Substitutions in an antibody Fv modelled against a molybdopterin synthase sulfur carrier subunit

The target was the molybdopterin synthase sulfur carrier subunit from Verrucomicrobiae: MTVRVLFFSVLRDITGCDQTDLSCAPDATLGTLLQQLQDRWPALRDWDPSLLLAIDCDYAQRDAPLHPGCEVAIMPPVQGG

The starting Fv, with heavy (H:) and light (L:) chains each numbered sequentially, was: VH: QVQLQESGPGLVKPSETLSLTCTVSGFSIFDHWHHWVRQAPGKGLEWLGVIFAGIDPSYNTPFTSRLTISVDTSKNQFSLKLSSVTAADTAVYYCARTGEIVMKHWGQGTLVTVSS VL: EIVLTQSPDFQSVTPKEKVTITCRASQSVYTKLHWYQQKPDQSPKLLIKHATTLQSGIPSRFSGSGSGTDFTLTINSLEAEDAATYYCQQVQFRSATFGQGTKLEIK

Structure prediction before any mutation:
């Protein structure tokens, strides 16, 4: 299946793009996708404990399954008041 | 109670900048994607742009040169500035937020008239 | 880039009849298609989310169906209060698109 990955803020400087489409296994999770991204862009590992992750505008955990045509947002931490 | 409310001048002169603020309550602006949508009199809804937590705004293509969306986190507000306005920019302007990839919560809307 | 085309633009309808409104996307949006009702001088009100899920507080006479590119909003046994303009919408992280609207008037 194909998913769209979006990079926000300083993460775009790491990846050199604001989005990319990736081919994933049918049983892929957010965690397996994140590992695939970190293999391609190793500097993302430096952010790993702090990354905010969302699937289709909803915060998600690494065990969340991916779906065909979903969008995955990879975001740096943001601090709310 | 989740609430969004638009505020700003109701009348703007042509060629000037339209400036609006959306004040949110009942939630942190850092937790959601926030949108501006407008509707010209007698016309349909037109999406303008989106911002998440003060980072990486995205704009509808016709507006990319004129539109700025920003966040004031200390006031739990996000704002719209549309430069070089004309009569075509006369509309009701709504702020809204996305949750579960749907715009569930909307402000009441505010009419902005661009007087020619 | 995604265009949503509604049909019809306008319909004059009789109370208690069934009304069907369609929305077609220029490319697949999967099930990420939503329906809104808007009455004059009011903000849009969510009716149906994710193509088929009825929003809390919305009467069960409203229903949605479809996936991919073709979607339908159905109002079973129309009531006078359902006179309004109806919009379909898709939302992505960095964009959103509305259909052009369908105005329903009561005969």
């Amino acid at each position: 299946m194909t998913v769209r990955v979006l990079f926000f803020s300083v993460l775009r400087d790491i990846t050199g793009c604001d989005q990319t489409d990736l081919s994933c296994a049918p049983d892929a999770t957010l965690g397996t996708l994140l590992q695939q991204l970190q293999d391609r862009w190793p500097a993302l590992r430096d952010w790993d404990p702090s990354l905010l992750l969302a699937i289709d505008c909803d915060y998600a955990q690494r065990d969340a399954p991916l779906h065909p045509g979903c969008e995955v947002a990879i975001m740096p931490p943001v601090q709310g008041g | 109670q989740v609430q969004l409310q638009e505020s700003g001048p109701g009348l703007v002169k042509p060629s000037e900048t339209l400036s609006l603020t959306c004040t949110v309550s009942g939630f942190s602006i850092f937790d959601h994607w926030h949108h501006w949508v407008r509707q010209a009199p007698g016309k349909g809804l037109e999406w303008l742009g989106v911002i998440f937590a003060g980072i990486d705004p995205s704009y509808n293509t016709p507006f990319t040169s004129r539109l700025t969306i920003s966040v004031d986190t200390s006031k739990n507000q996000f704002s719209l500035k549309l430069s070089s306005v004309t009569a075509a920019d006369t509309a009701v302007y709504y702020c809204a937020r996305t949750g579960e990839i749907v715009m569930k919560h909307w402000g009441q809307g505010t009419l902005v008239t661009v007087s020619s | 880039e995604i265009v949503l085309t509604q049909s019809p633009d306008f319909q004059s309808v009789t109370p208690k009849e069934k009304v069907t409104i369609t929305c077609r996307a220029s490319q697949s949006v999967y099930t990420k298609l939503h329906w809104y009702q808007q009455k004059p001088d009011q903000s849009p009100k969510l009716l149906i989310k994710h193509a088929t899920t009825l929003q809390s507080g919305i009467p069960s006479r409203f229903s949605g169906s479809g996936s991919g590119t073709d979607f339908t909003l159905t109002i079973n046994s129309l009531e006078a209060e359902d006179a309004a303009t109806y919009y379909c919408q898709q939302v992505q992280f960095r964009s959103a698109t509305f259909g052009q609207g369908t105005k329903l008037e009561i005969k």

Nothing was measured at the bench; all structures and effects on binding were computational predictions.

The first candidate, H:p.Trp33Tyr + H:p.Asp56Phe, appeared highly detrimental to predicted binding. In the starting design, H:Trp33 in CDR-H1 lay against target Cys57 and Met75. H:Asp56 in CDR-H2 touched target Phe8, hydrogen-bonded to the Ser9 backbone and formed a salt bridge with Arg12. The variant could not be placed reliably on the target, and the effect of the smaller ring could not be separated from that of the lost charge.

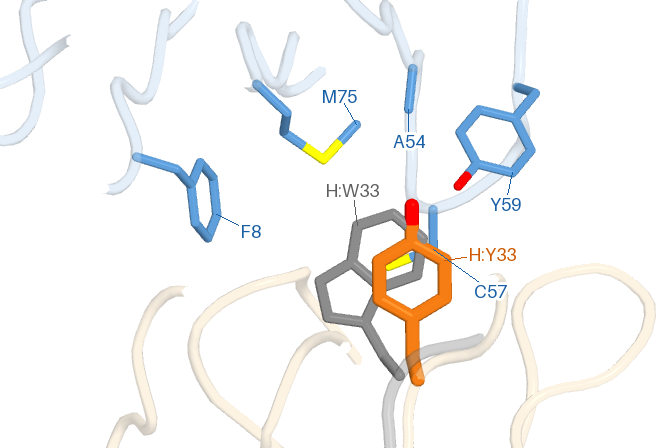
H:p.Trp33Tyr overlaid on the earlier pose near target Cys57, Tyr59 and Met75, with the old side chain gray, the new one orange and target residues blue. Only one of the repeated predictions is pictured each time, with dashes for its possible hydrogen bonds; some don't hold up in repeat predictions, and the text doesn't count them.

A single change, H:p.Phe30Leu, was next made to the starting design, and the outcome was a steep decline in predicted binding. H:Phe30 in CDR-H1 had rested on Val78, Gln79 and Gly80 in the target's C-terminal tail. Leucine may have fitted that spot poorly, but no dependable pose emerged to show why.

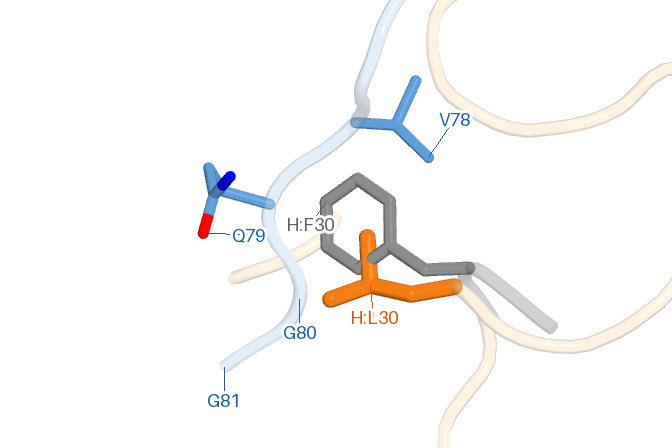
H:p.Phe30Leu overlaid on the earlier pose, with target Val78, Gln79, Gly80 and Gly81.

The predicted effect of L:p.Phe93Ile on binding was favorable. L:Phe93 in CDR-L3 had spread across target strand residues Leu6, Ala54, Glu71, Val72 and Ala73 and loop residues Asp56 and Cys57. Isoleucine retained Leu6, Asp56, Cys57 and Glu71, along with the hydrogen bond from its own backbone to Glu71. A compact, branched hydrophobe perhaps fitted more comfortably than the ring, despite covering less of the target. This candidate became the best design so far.

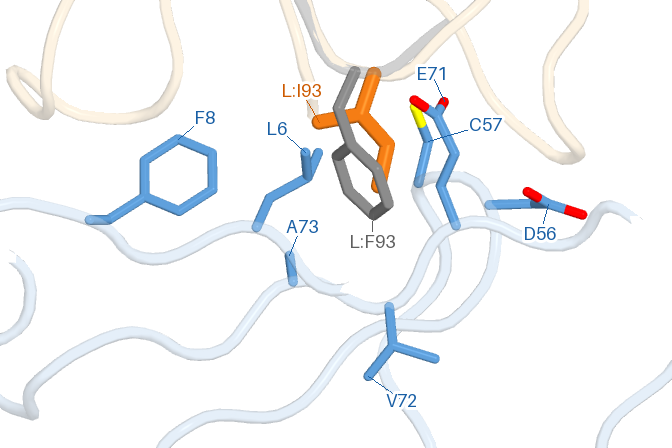
L:p.Phe93Ile among target Leu6, Asp56, Cys57, Glu71 and Ala73.

The sequence containing L:p.Arg94Leu was predicted to bind the target far more loosely. L:Arg94 in CDR-L3 had lain along target Leu6 and Phe8 while hydrogen-bonding to the backbones of Phe7 and Asp18. No trustworthy complex was obtained for the variant. Leucine has no side-chain hydrogen-bond donor, and it may have been too short to compensate through nonpolar contact.

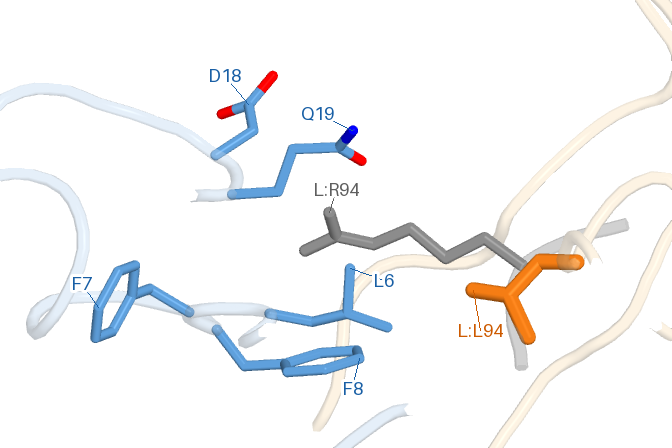
L:p.Arg94Leu overlaid on the earlier pose, with target Leu6, Phe7, Phe8 and Asp18.

The L:p.Tyr30Val + L:p.Lys32Asn variant lost much of its predicted affinity. Both positions lie in CDR-L1, where L:Tyr30 had covered target Pro68 and Gly69, and L:Lys32 had paired with the charge of target Asp56 and donated a hydrogen bond to the Gly69 backbone. The shorter, uncharged replacements probably could not reproduce these interactions, although the variant's binding geometry was too uncertain to confirm this.

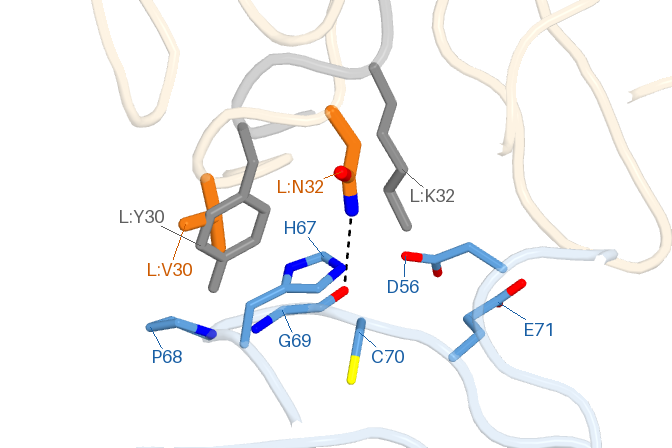
L:p.Tyr30Val + L:p.Lys32Asn beside target Asp56, Pro68, Gly69 and Glu71.

In comparison to the best design so far, the binder carrying H:p.Asp56Asn + L:p.Ile93Ala showed a large loss of predicted affinity. H:Asn56 only grazed target Arg12, giving up the salt bridge and the contacts with Phe8 and Ser9. L:Ala93 kept its backbone hydrogen bond to target Glu71 but none of the isoleucine's packing. Elsewhere, H:Phe30 parted from target Tyr59 and Gly80, and L:Arg94 from target Leu6. Either substitution could have been responsible.

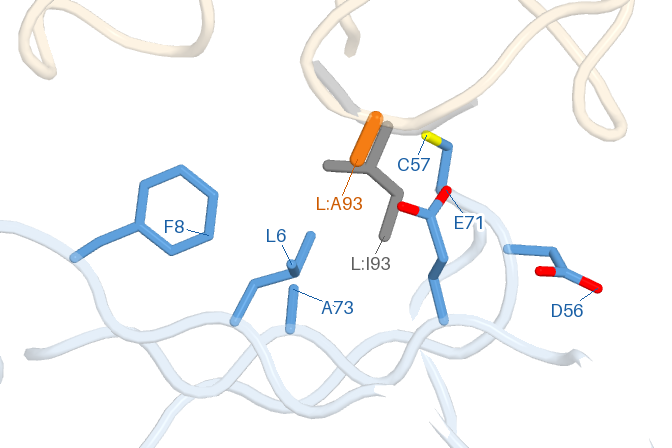
L:p.Ile93Ala with target Leu6, Asp56, Cys57 and Glu71.

H:p.Phe30His + H:p.Ile101Ser appeared beneficial to predicted binding. H:Ile101 in CDR-H3 had simply leaned against target Asp56 and Cys57. Serine stayed against Cys57, hydrogen-bonded to its backbone, and engaged Asp58 through both side chain and main chain. A small hydroxyl plausibly suited this acidic loop better than a hydrocarbon. H:His30, by contrast, only brushed target Tyr59, whereas phenylalanine had made a backbone hydrogen bond to it and touched Gln79 and Gly80. H:Asp56 also released target Phe8 and Ser9, and L:Ile93 released Cys57. Both substitutions were carried forward.

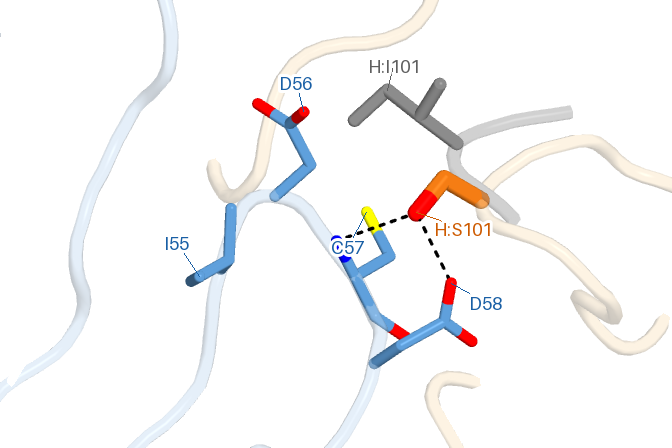
H:p.Ile101Ser beside target Ile55, Asp56, Cys57 and Asp58.

The binder was then changed by H:p.Ser101Tyr + L:p.Ile93Lys, and the outcome was a severe decline in predicted binding. No reliable pose was found. Tyrosine may have been too bulky for the serine's niche at target Cys57 and Asp58, while lysine would have brought a charge to the nonpolar Leu6 and Ala73, which L:Ile93 had been touching.

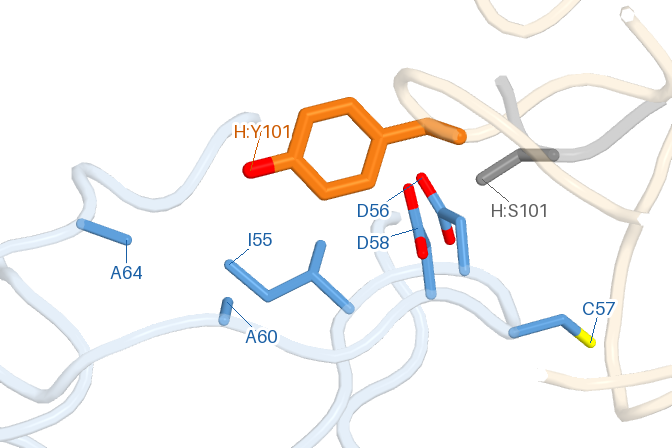
H:p.Ser101Tyr with target Ile55, Asp56, Cys57 and Asp58.

The computed effect of H:p.Asp31Thr + L:p.Tyr30Val on binding was detrimental. H:Asp31 in CDR-H1 had sat against target Tyr59, and L:Tyr30 against target Pro68 and Gly69. Both replacements made only marginal contact with those partners. Aromatic rings often stack well on proline and glycine, so valine was probably a poor substitute, though its share of the loss was not isolated.

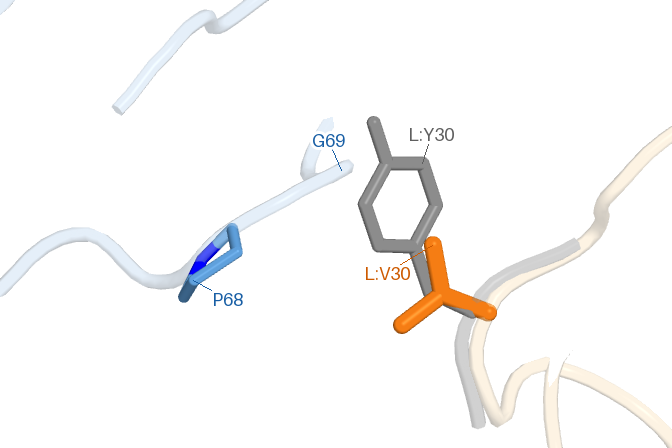
L:p.Tyr30Val opposite target Pro68 and Gly69.

The sequence containing H:p.Ala53Gln + L:p.Lys32Arg was predicted to bind more loosely. In CDR-H2, H:Gln53 firmed up alanine's faint contact with target Val78 and added a hydrogen bond to Tyr59. H:Asp56 regained target Phe8 and Ser9, and L:Ile93 reached Phe8. However, L:Arg32 lost the salt bridge to target Asp56, keeping only the bond to the Gly69 backbone. That loss may have outweighed the gains, which would mean that lysine's geometry mattered as well as its charge.

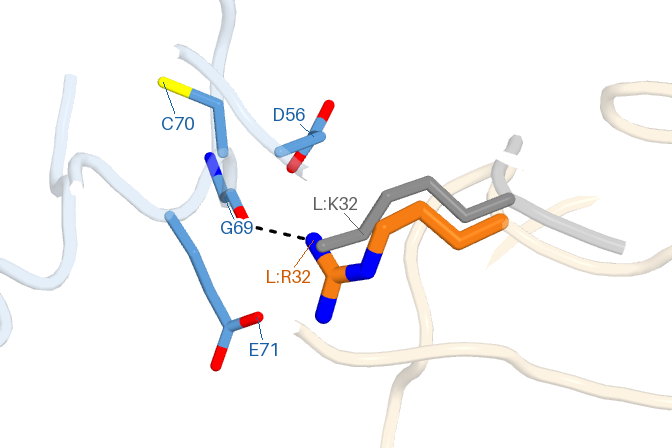
L:p.Lys32Arg with target Asp56, Gly69, Cys70 and Glu71.

The L:p.Val91Lys variant lost a great deal of predicted affinity. Valine and lysine alike scarcely reached target Cys57 from this CDR-L3 position, but their neighbors shifted. H:Ser101 moved its hydrogen bond from the backbone of target Cys57 to that of Asp56, L:Lys32 gained a salt bridge with target Glu71, and L:Ile93 left Ala73. The harm was therefore probably indirect, perhaps from accommodating a long, charged side chain among the binding loops.

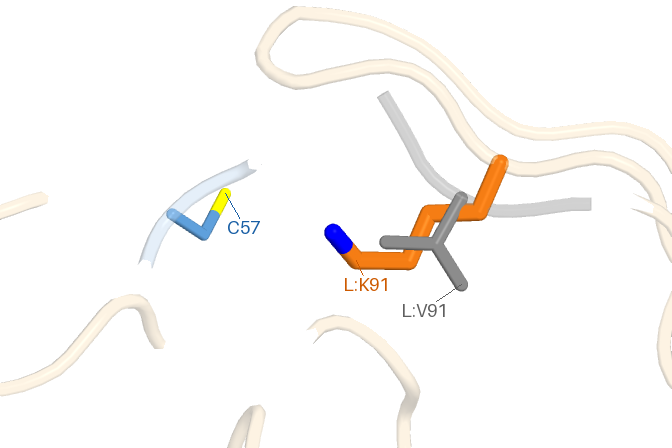
L:p.Val91Lys near target Cys57.

Compared with the best design so far, the binder carrying H:p.Glu100His + L:p.Gln92His showed a large loss of modelled affinity. L:His92 in CDR-L3 met target Glu71 as glutamine had. In CDR-H3, H:His100 made a backbone hydrogen bond to target Asp58, which glutamate had hardly contacted. The adjacent H:Ser101 lost its own backbone bond to Asp58 and its bond to the Cys57 backbone. This disturbance may have cost more than was recovered by renewed contacts at H:Asp56 and L:Ile93.

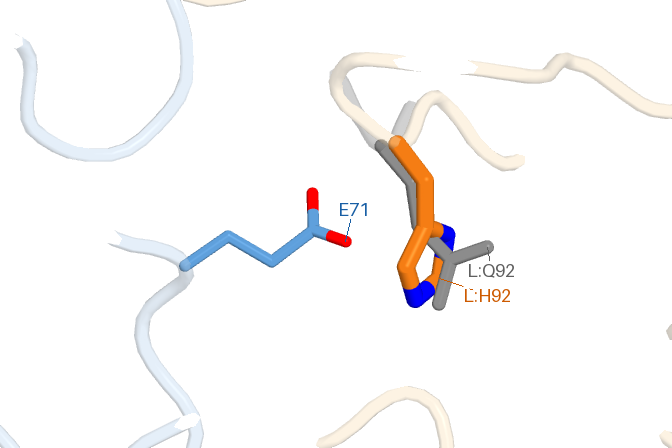
L:p.Gln92His beside target Glu71.

H:p.Ser101Lys + L:p.Gln92Arg appeared detrimental to predicted binding. H:Lys101 lay along target Asp56 and Asp58 and hydrogen-bonded to the Ile55 backbone, but it gave up the serine's bonds without forming a salt bridge. L:Arg92 stayed against target Glu71 while approaching the like charge of Arg4. Neither positive charge seemed to profit from the acidic residues nearby.

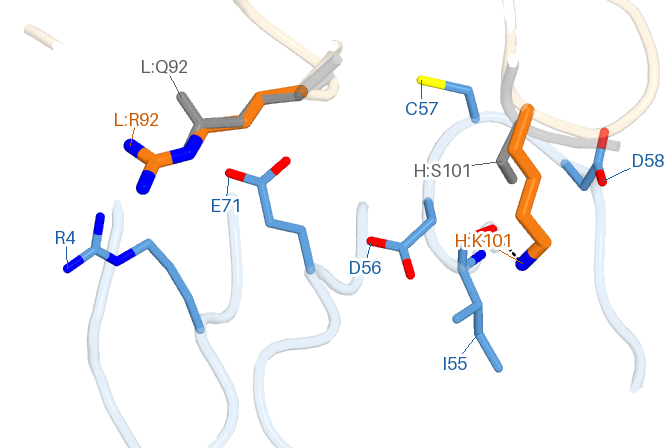
H:p.Ser101Lys + L:p.Gln92Arg with target Arg4, Ile55, Asp56, Asp58 and Glu71.

The change H:p.Asp31Val + L:p.Tyr30Ile was made to the binder, and the outcome was a sharp decline in predicted binding. H:Val31 only skimmed target Leu52, Tyr59 and Val78, where aspartate had rested on Tyr59. L:Ile30 kept target Gly69 but lost Pro68, and H:Ser101 again exchanged the backbone of target Cys57 for that of Asp56. The result was consistent with a preference for a ring over Pro68, although both positions had once more changed together.

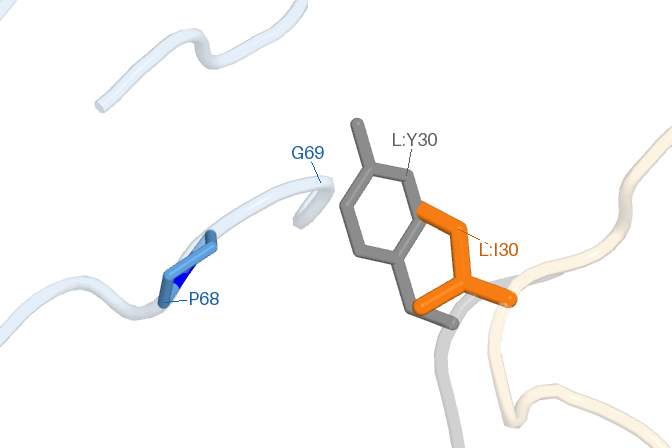
L:p.Tyr30Ile opposite target Pro68 and Gly69.

The predicted effect of H:p.Asp56Ser + L:p.Lys32Arg on binding was strongly detrimental. H:Ser56 lost the salt bridge to target Arg12 and found no lasting contact in its place, while L:Arg32 again bonded to the Gly69 backbone without pairing with target Asp56. The loss exceeded that of the earlier L:Arg32 candidate, possibly because serine left its position idle or because H:Gln53 had previously softened the damage.

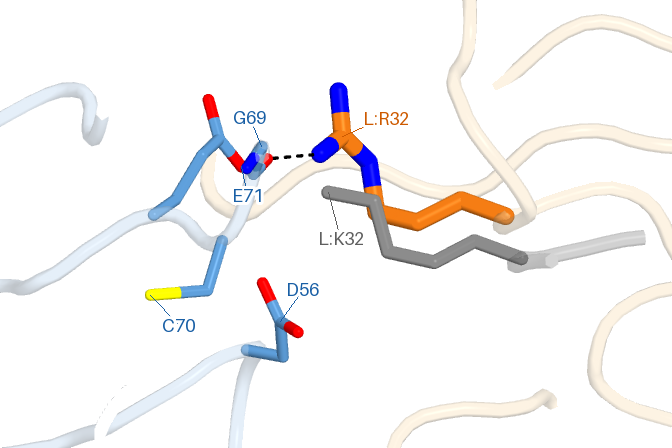
L:p.Lys32Arg near target Asp56, Gly69 and Glu71.

The sequence containing H:p.Asp56Tyr + L:p.Arg94Tyr was predicted to bind the target more tightly. H:Tyr56 traded the salt bridge with target Arg12 for packing against Phe8 and Met75. L:Tyr94 kept the arginine's contacts with target Leu6 and Phe8 without its hydrogen bonds. Around them, H:Phe52 moved from target Tyr59 to Phe8, H:Trp33 moved from Met75 to Tyr59, H:Ile55 left Phe8, and H:His30 gained a backbone hydrogen bond to Tyr59. Aromatic cover of these nonpolar strand residues apparently more than repaid the lost polar bonds, though neither tyrosine was tested alone. This candidate became the best design so far.

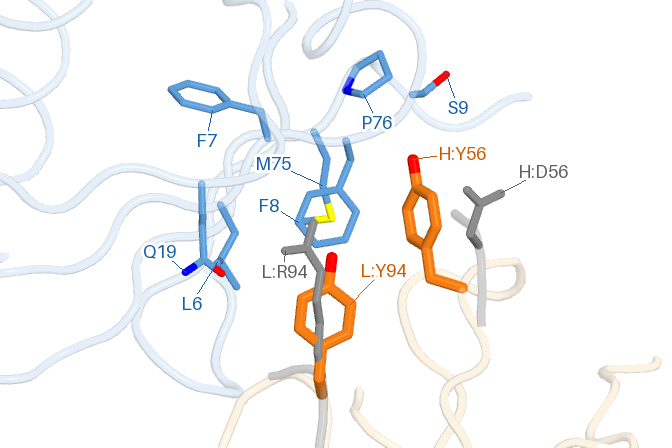
H:p.Asp56Tyr + L:p.Arg94Tyr around target Leu6, Phe8, Ser9 and Met75.

The H:p.His30Phe variant roughly kept its predicted affinity. Phenylalanine preserved the backbone hydrogen bond to target Tyr59 and added contacts with Leu52 and Val78, but these brought no evident benefit, and histidine was retained. This suggested that H:Ser101 had supplied the gain when it was introduced with H:His30, although the surrounding sequence had since changed.

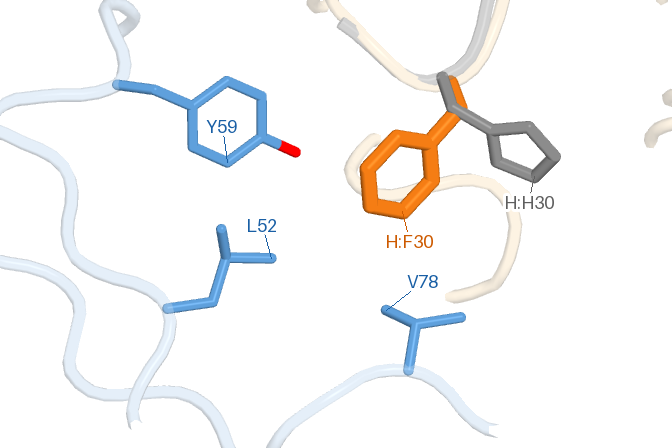
H:p.His30Phe with target Leu52, Tyr59 and Val78.

The best design overall carried H:p.Phe30His + H:p.Asp56Tyr + H:p.Ile101Ser + L:p.Phe93Ile + L:p.Arg94Tyr. It had a confidently modelled interface and was predicted to bind far better than the starting design. Its sequence was: VH: QVQLQESGPGLVKPSETLSLTCTVSGFSIHDHWHHWVRQAPGKGLEWLGVIFAGIYPSYNTPFTSRLTISVDTSKNQFSLKLSSVTAADTAVYYCARTGESVMKHWGQGTLVTVSS VL: EIVLTQSPDFQSVTPKEKVTITCRASQSVYTKLHWYQQKPDQSPKLLIKHATTLQSGIPSRFSGSGSGTDFTLTINSLEAEDAATYYCQQVQIYSATFGQGTKLEIK

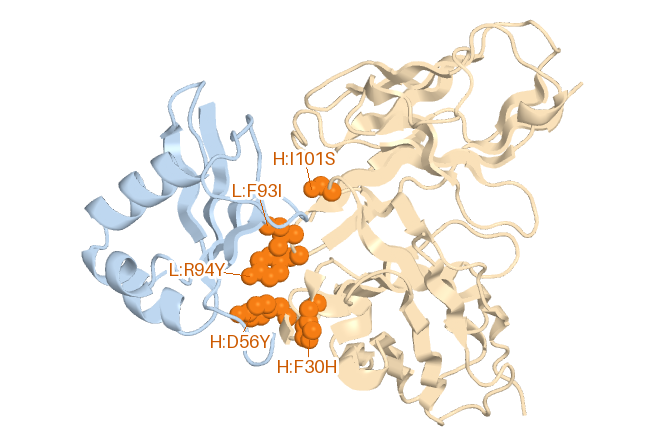
The whole final complex, with the target pale blue, the binder pale orange and the side chains that differ from the start as orange spheres.

Taken together, the predictions favored aromatic and hydrophobic cover for the target's strands. H:Phe52 and H:Tyr56 shared target Phe8 and Met75, and L:Tyr94 covered Leu6 and Phe8. Beside target Leu6 and Ala73, the medium-sized L:Ile93 was preferred to phenylalanine, and its backbone bonded to Glu71. The target's acidic loop was best met by closely fitted polar groups: the small hydroxyl of H:Ser101 at Cys57 and Asp58, and the amine of L:Lys32 at Asp56. Rings flanked this loop, with H:Trp33 on target Cys57 and Tyr59 and L:Tyr30 on Pro68 and Gly69, while the neutral L:Gln92 lay against Glu71.

The predictions most clearly disfavored lysine in place of L:Val91 and leucine at the positions of H:His30 and L:Tyr94, each of which was tested alone. Paired substitutions argued less directly against replacing L:Lys32, even with arginine, against shrinking H:Trp33, L:Tyr30 or L:Ile93, against enlarging H:Ser101, and against positive charge at L:Gln92 or L:Ile93. Additional contacts did not by themselves raise predicted affinity; the match between each side chain and its patch of the target seemed to matter more.